# Fitting a minibinder to a YhcH/YjgK/YiaL family protein

This site mixes aromatic and aliphatic side chains with acids and lysines, so a binder has to cover nonpolar surface while accommodating charges of both signs. The target is a YhcH/YjgK/YiaL family protein from Aliivibrio, and the binder has 77 residues. All structures and outcomes here are computed, and none is measured by experiment.

Target sequence: MFIGKWSDDIQGADLHPVIIEIIQYVKEQTAQNTAVGNYPLPYDESVYFIVDDKTELQENRRSEIHHKYLDVQLLLEGSETFGYSEYPLISIEDDYLEEKDIAFSNDVKDEQFVTLVKGEFIIFNPKQPHRPLVAVNDRPAAVKKLIIKVNSALL

Starting binder: QSEKEAILAEKYIEEINSLVRKIKKDPKNKKLIKKAIKLIEEFLKKWPNIGYGGGEQDFFQVFLFRLELRKLKKMLQ

Here is the predicted structure of the unmutated complex.
């Protein structure tokens, strides 16, 4: 897991070189355009999106994992709390890994929470439990997010 | 109106995923492969770039179907 600021130079950060390249590419592509949409990456089976979404009370969010994709999640507008764990999910309640690369659970060992604001991003490795879109101060709110799905086969 | 589109999109997704599972068990069945290609192409024509519900998972679904479409077309060649 990695937390950073989008405005910072990430050269020399403790990240895989391909992740650094992809983030640099996305910074260039989005310097003048942050319109909602689905955007290609010149990296095999990888993509980024810009989306409008809403945070919800923690009790209405589930923790999730991915097996194939690494997630880079950037706040463009608003604030978001993320639950995360350094341990695998204890159990899986709904398994859609084959068809959607996602599985859900409420059974998270030693869950921790971090709040991100505009210009901050977080990276979740494959298989890392994370609970996105948790409301800050129990107040559901709109967010605008940039999400990069990096094919883990590139890493 | 967007709720009606989301319901329609979910019906496409369920049927496409069912076909893909059947194709994995019978990968030489060109009839199933052509049917899956047709449904994915219809889905992508209706929702080519922006997801049907506006959330991250909808956008990711569009991307996954583009990947699946390429794989299925290669299987016919």

Initially, binder helix 3 lays F59, F60 and F63 across the region around target F49 and Y69, while helix 1 reaches target E98 and E99. Each mutant is built from, and compared with, the current lead, meaning the best design so far.

## N49Q, L64E and R66S

The thing to know about N49Q, L64E and R66S is that together they greatly weaken the predicted interaction. Binder L64 originally rests against target K100, while binder N49 and R66 graze target N38. The mutant cannot be placed reliably, so its contacts offer no explanation.

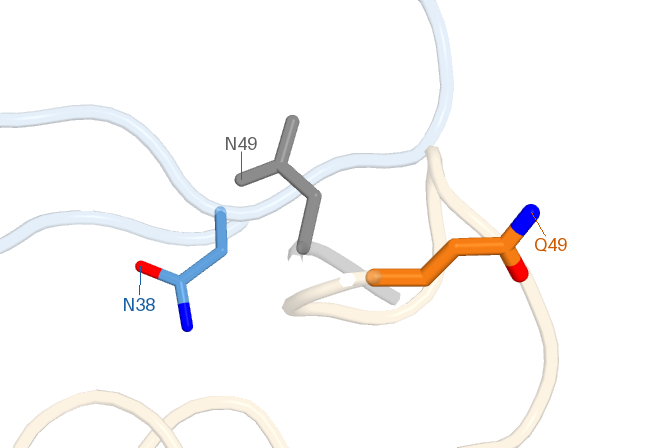
N49Q near target N38, with the mutant overlaid on the earlier pose, the old side chain gray, the new one orange and target residues blue. Dashes in these pictures mark polar contacts in a single prediction; the text counts only contacts that most of the models share.

## Q57I, L67F and K71M

If the binder undergoes Q57I, L67F and K71M, its complex is expected to form far less readily. Of these helix 3 residues, only L67 starts with a firm contact, against target E45. No dependable pose emerges, and the cause stays unresolved.

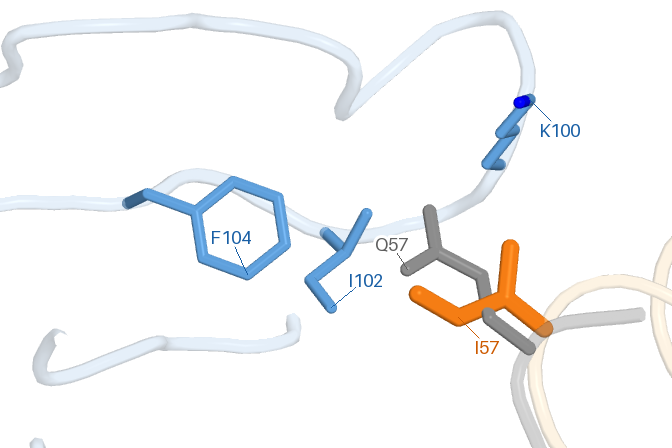
Q57I with target K100, I102 and F104.

## N49S and L67R

Per the model, N49S with L67R probably impairs recognition of the target. Binder loop position 49 still just brushes target N38. The arginine keeps the contact with target E45 and hydrogen-bonds to target Y69, but repulsion from nearby target K68 may outweigh that bond.

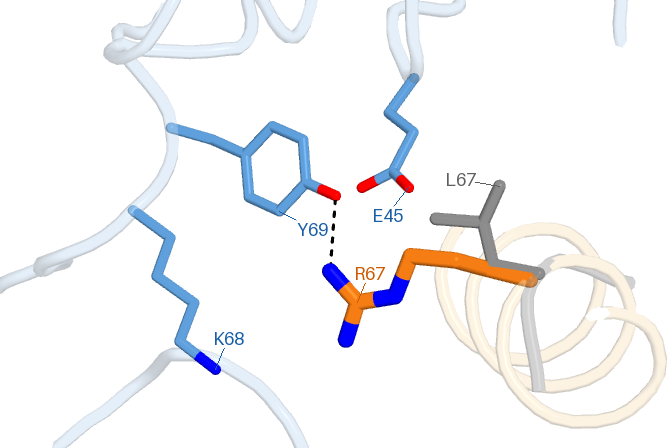
L67R with target E45, K68 and Y69.

## N17H and I50G

As a result of N17H and I50G, predicted affinity is gained, and both are carried forward. In binder helix 1, the asparagine meets only target E99, whereas the broader histidine ring also covers target K100. Binder loop position 50 has no lasting contact before or after, though glycine could alter the loop's shape. The gain comes despite binder E56 losing its salt bridge to target K149.

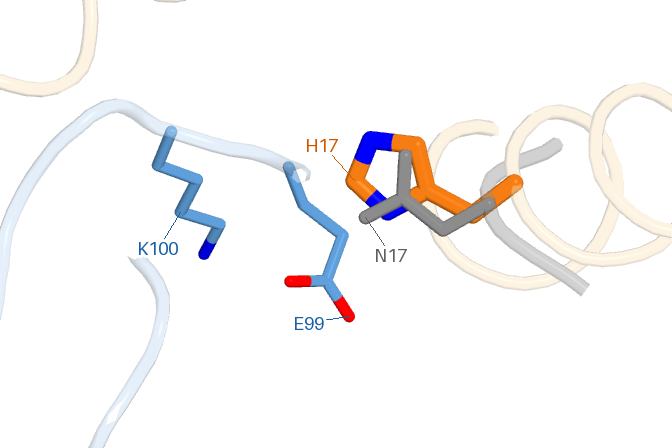
N17H with target E99 and K100.

## F63H and L67V

When F63H and L67V enter the current lead, modelled binding improves, and both are kept. Binder H63 preserves phenylalanine's packing against target E45, S46, V47 and Y69, and adds hydrogen bonds to Y69 and the E45 backbone. A ring bearing nitrogens plausibly suits this partly polar patch. Binder V67 still meets target E45, and binder R66 gains a hydrogen bond to target N38. Neither substitution is tested alone.

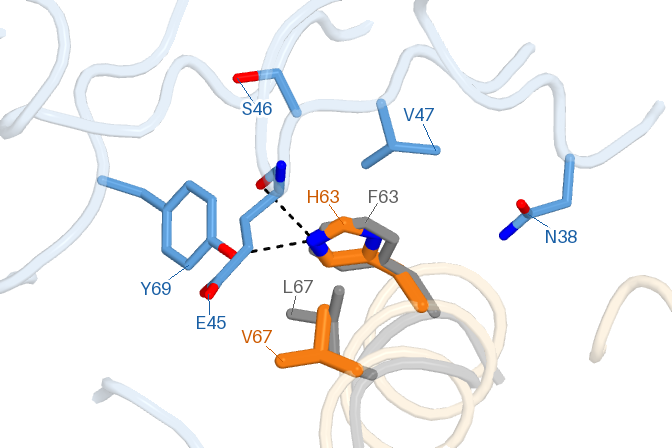
F63H and L67V with target N38, E45, S46, V47 and Y69.

## Q1G, A6R and Q57L

The thing to know about Q1G, A6R and Q57L is that they strengthen the predicted interaction, so all join the current lead. Binder positions 1 and 6, at the N-terminus and in helix 1, make no persistent target contact. Leucine replaces glutamine against target I102, perhaps a better nonpolar match, and binder E56 gains a backbone hydrogen bond with target D53.

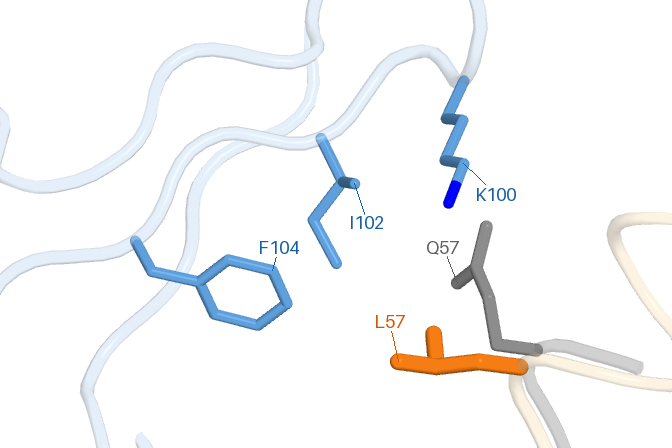
Q57L with target K100, I102 and F104.

## E56K, Q61M and R66M

With E56K, Q61M and R66M, the complex is predicted to form less readily. Binder K56 pairs with target D53, relieving a close approach of acids, but gives up the salt bridge to target K145 and the packing on target I147. Neither methionine engages the target, and binder positions 49 and 66 lose their hydrogen bonds to target N38.

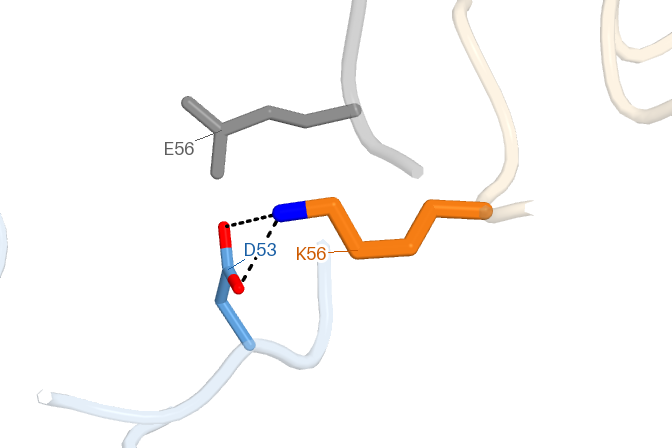
E56K beside target D53, with the earlier binder overlaid on the new pose.

## G55S, L57Q and V67L

Per the model, G55S, L57Q and V67L probably impair recognition. Binder loop position 55 remains marginal, and Q57 only skims target I102, where leucine sat firmly. Binder L67 still meets target E45, but binder H63 stops packing against target Y69. Looser packing along helix 3 may account for the decline.

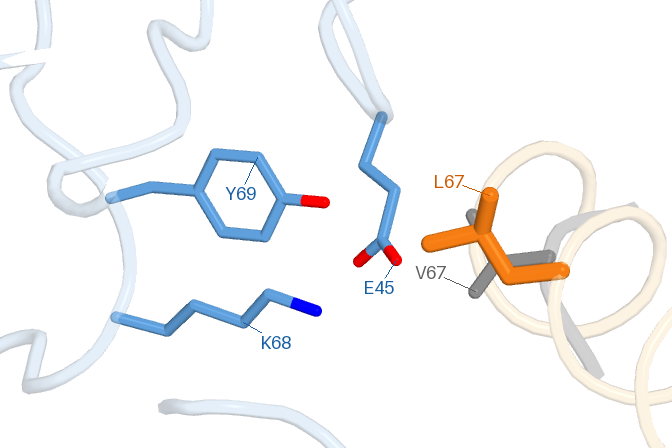
V67L with target E45, K68 and Y69.

## Q61M, R66V and V67S

As a result of Q61M, R66V and V67S, much predicted affinity is lost. Binder M61 settles against target K100, and binder S67 trades packing for a hydrogen bond to target E45. However, binder positions 49 and 66 again lose their bonds to target N38, which suggests that the new contacts are poor compensation.

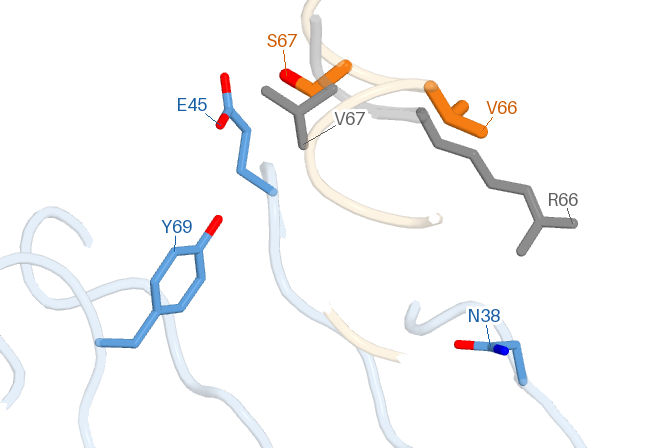
V67S and R66V with target N38, E45 and Y69.

## N49D, F59G and H63E

When N49D, F59G and H63E are introduced, computed binding weakens sharply, leaving no trustworthy pose. Glycine removes the ring that covered target V36, G37, F49 and V51, while glutamate puts an acid where histidine met target E45. Either could be costly, as could disturbing binder N49 beside target N38.

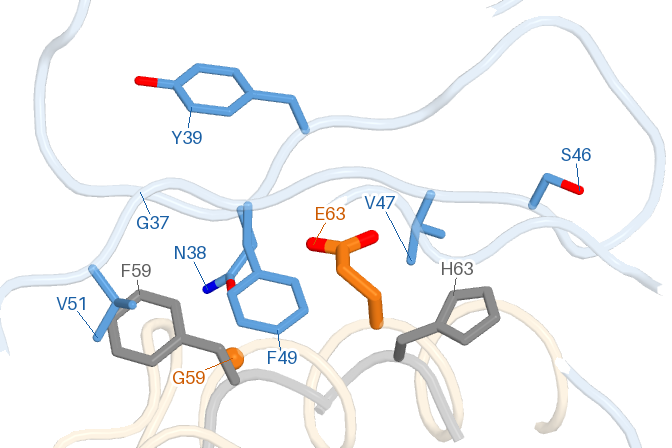
H63E and F59G with target G37, N38, S46, V47, F49 and V51.

## L64R and K71E

The thing to know about L64R with K71E is that the pair greatly weakens the modelled interaction. Binder R64 abandons leucine's packing against target K100 for glancing contacts. Reversing the charge at binder position 71 merely exchanges one like-charged neighbor, target K68, for another, target E45.

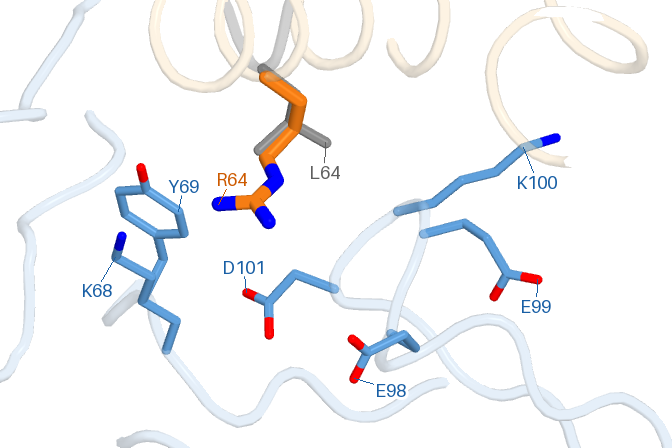
L64R with target Y69, E98, E99, K100 and D101.

## N49Q and F60H

If the binder undergoes N49Q and F60H, its complex is expected to form less readily. Glutamine reproduces asparagine's contacts, so suspicion falls on binder H60. This smaller, more polar ring retains target F49, Y69 and K149 but loses target D101. Binder L57 and H63 also lose packing, on target I102 and Y69 respectively.

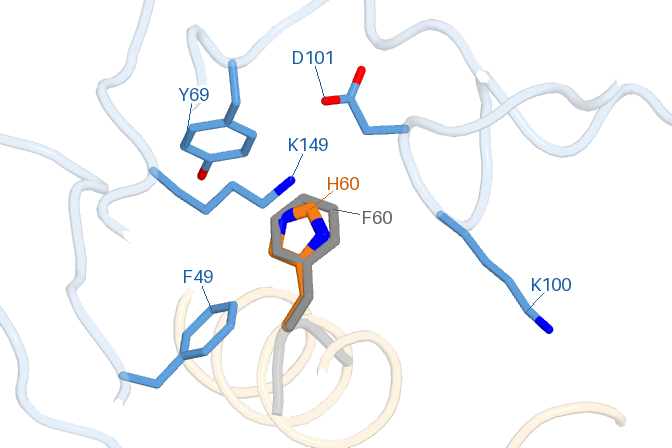
F60H with target F49, Y69, D101 and K149.

## H17K and F59W

Per the model, H17K with F59W probably impairs recognition severely. Binder K17 loses histidine's packing and brings positive charge near target K100. Tryptophan keeps phenylalanine's partners, but its bulk may displace neighbors: binder F60 leaves target F49, and binder E56 loses its bonds to target D53 and K145.

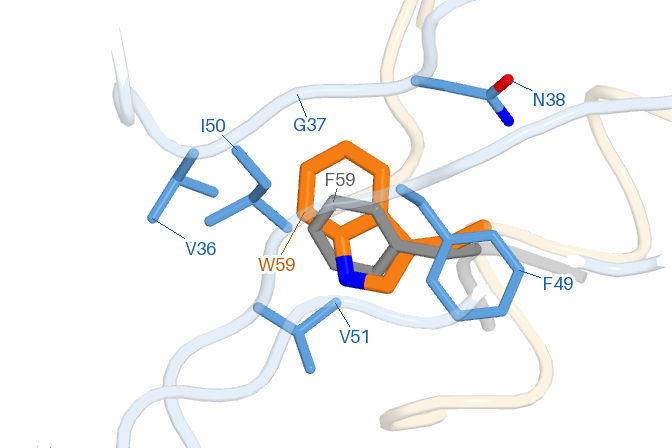
F59W with target V36, G37, N38, F49 and V51.

## L57K, F60Y and R66N

As a result of L57K, F60Y and R66N, predicted affinity falls steeply. Binder K57 forms a salt bridge with target E64 but also approaches target R61. Binder Y60 hydrogen-bonds to target D101 while leaving target F49, and the shorter binder N66 no longer reaches target N38. The added polar contacts apparently cannot repay these costs.

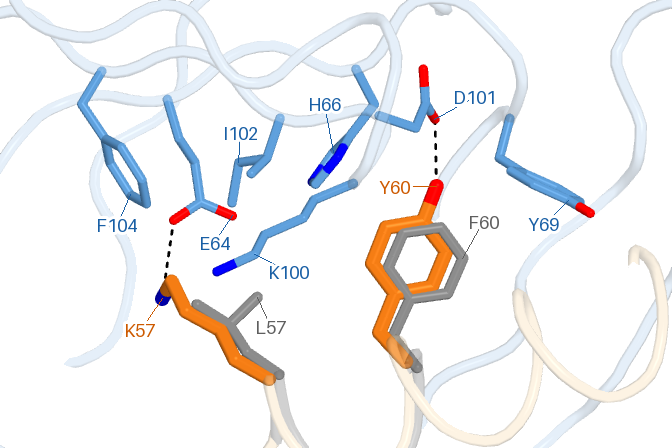
F60Y and L57K with target E64, H66, Y69, D101, I102 and F104.

## G50K and L57Q

When G50K and L57Q enter the current lead, modelled binding is weakened. Binder Q57 keeps contact with target I102 and hydrogen-bonds to the target K100 backbone. Binder K50 finds no steady partner, yet its neighbor N49 stops packing against target G37 and N38, so a rearranged loop may contribute.

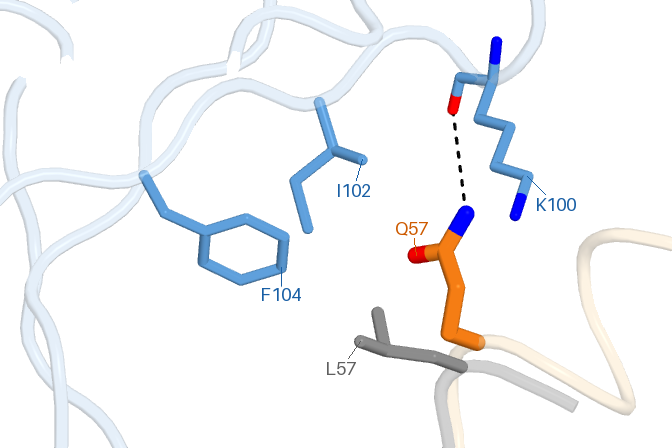
L57Q with target K100, I102 and F104.

## H17R, G55V and V67Y

The thing to know about H17R, G55V and V67Y is that they greatly weaken the predicted interaction. Binder R17, like lysine earlier, puts positive charge beside target K100. Binder Y67 adds a hydrogen bond to target E45. Binder V55 has no stable contact, and adjacent E56 loses its bonds to target D53 and K145, possibly because valine restricts the loop.

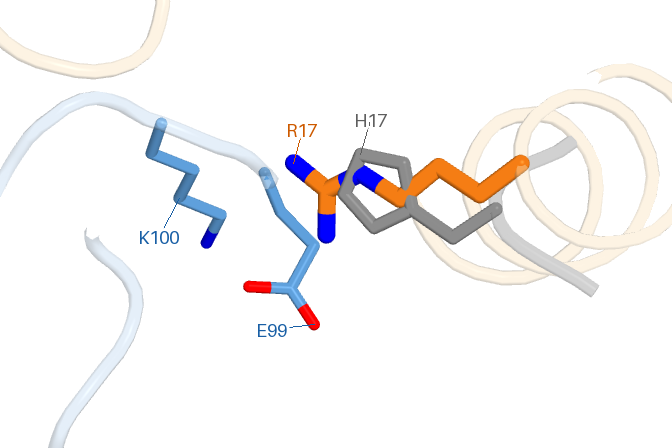
H17R with target E99 and K100.

## The final design and what this target wants

The best design carries Q1G, A6R, N17H, I50G, Q57L, F63H and L67V. It is predicted to bind far better than the start, with a confidently modelled interface.

Final binder: GSEKERILAEKYIEEIHSLVRKIKKDPKNKKLIKKAIKLIEEFLKKWPNGGYGGGELDFFQVHLFRVELRKLKKMLQ

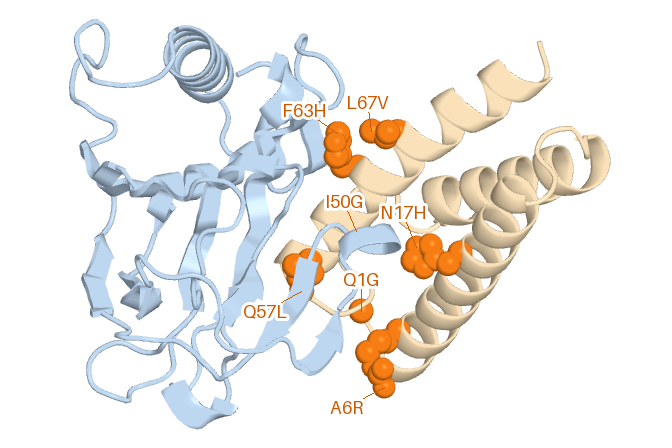
The final complex, with the target pale blue, the binder pale orange and side chains that differ from the start as orange spheres.

Because substitutions come in groups, preferences at single positions are inferences. The predictions favor phenylalanine at binder positions 59 and 60 around target F49, and histidine at binder 63 to both pack and hydrogen-bond at target E45 and Y69. Aliphatic residues flank this core: binder L57 on target I102, binder L64 on target K100 and the compact binder V67 on target E45. Nonpolar character alone is no guarantee, since the mutant containing I57 and F67 fares badly.

At the rim, the predictions favor binder H17 against target E99 and K100, binder N49 and R66 bonding to target N38, and binder E56 pairing with target K145, with glycines at binder loop positions 50 and 55. Binder K24 pairs with target E98 but is never varied.

The predictions disfavor mutants that put lysine or arginine at binder position 17, charge position 64, alter the rings at 59 and 60, or replace R66. A new hydrogen bond or salt bridge seldom appears to help when established packing is lost along the way.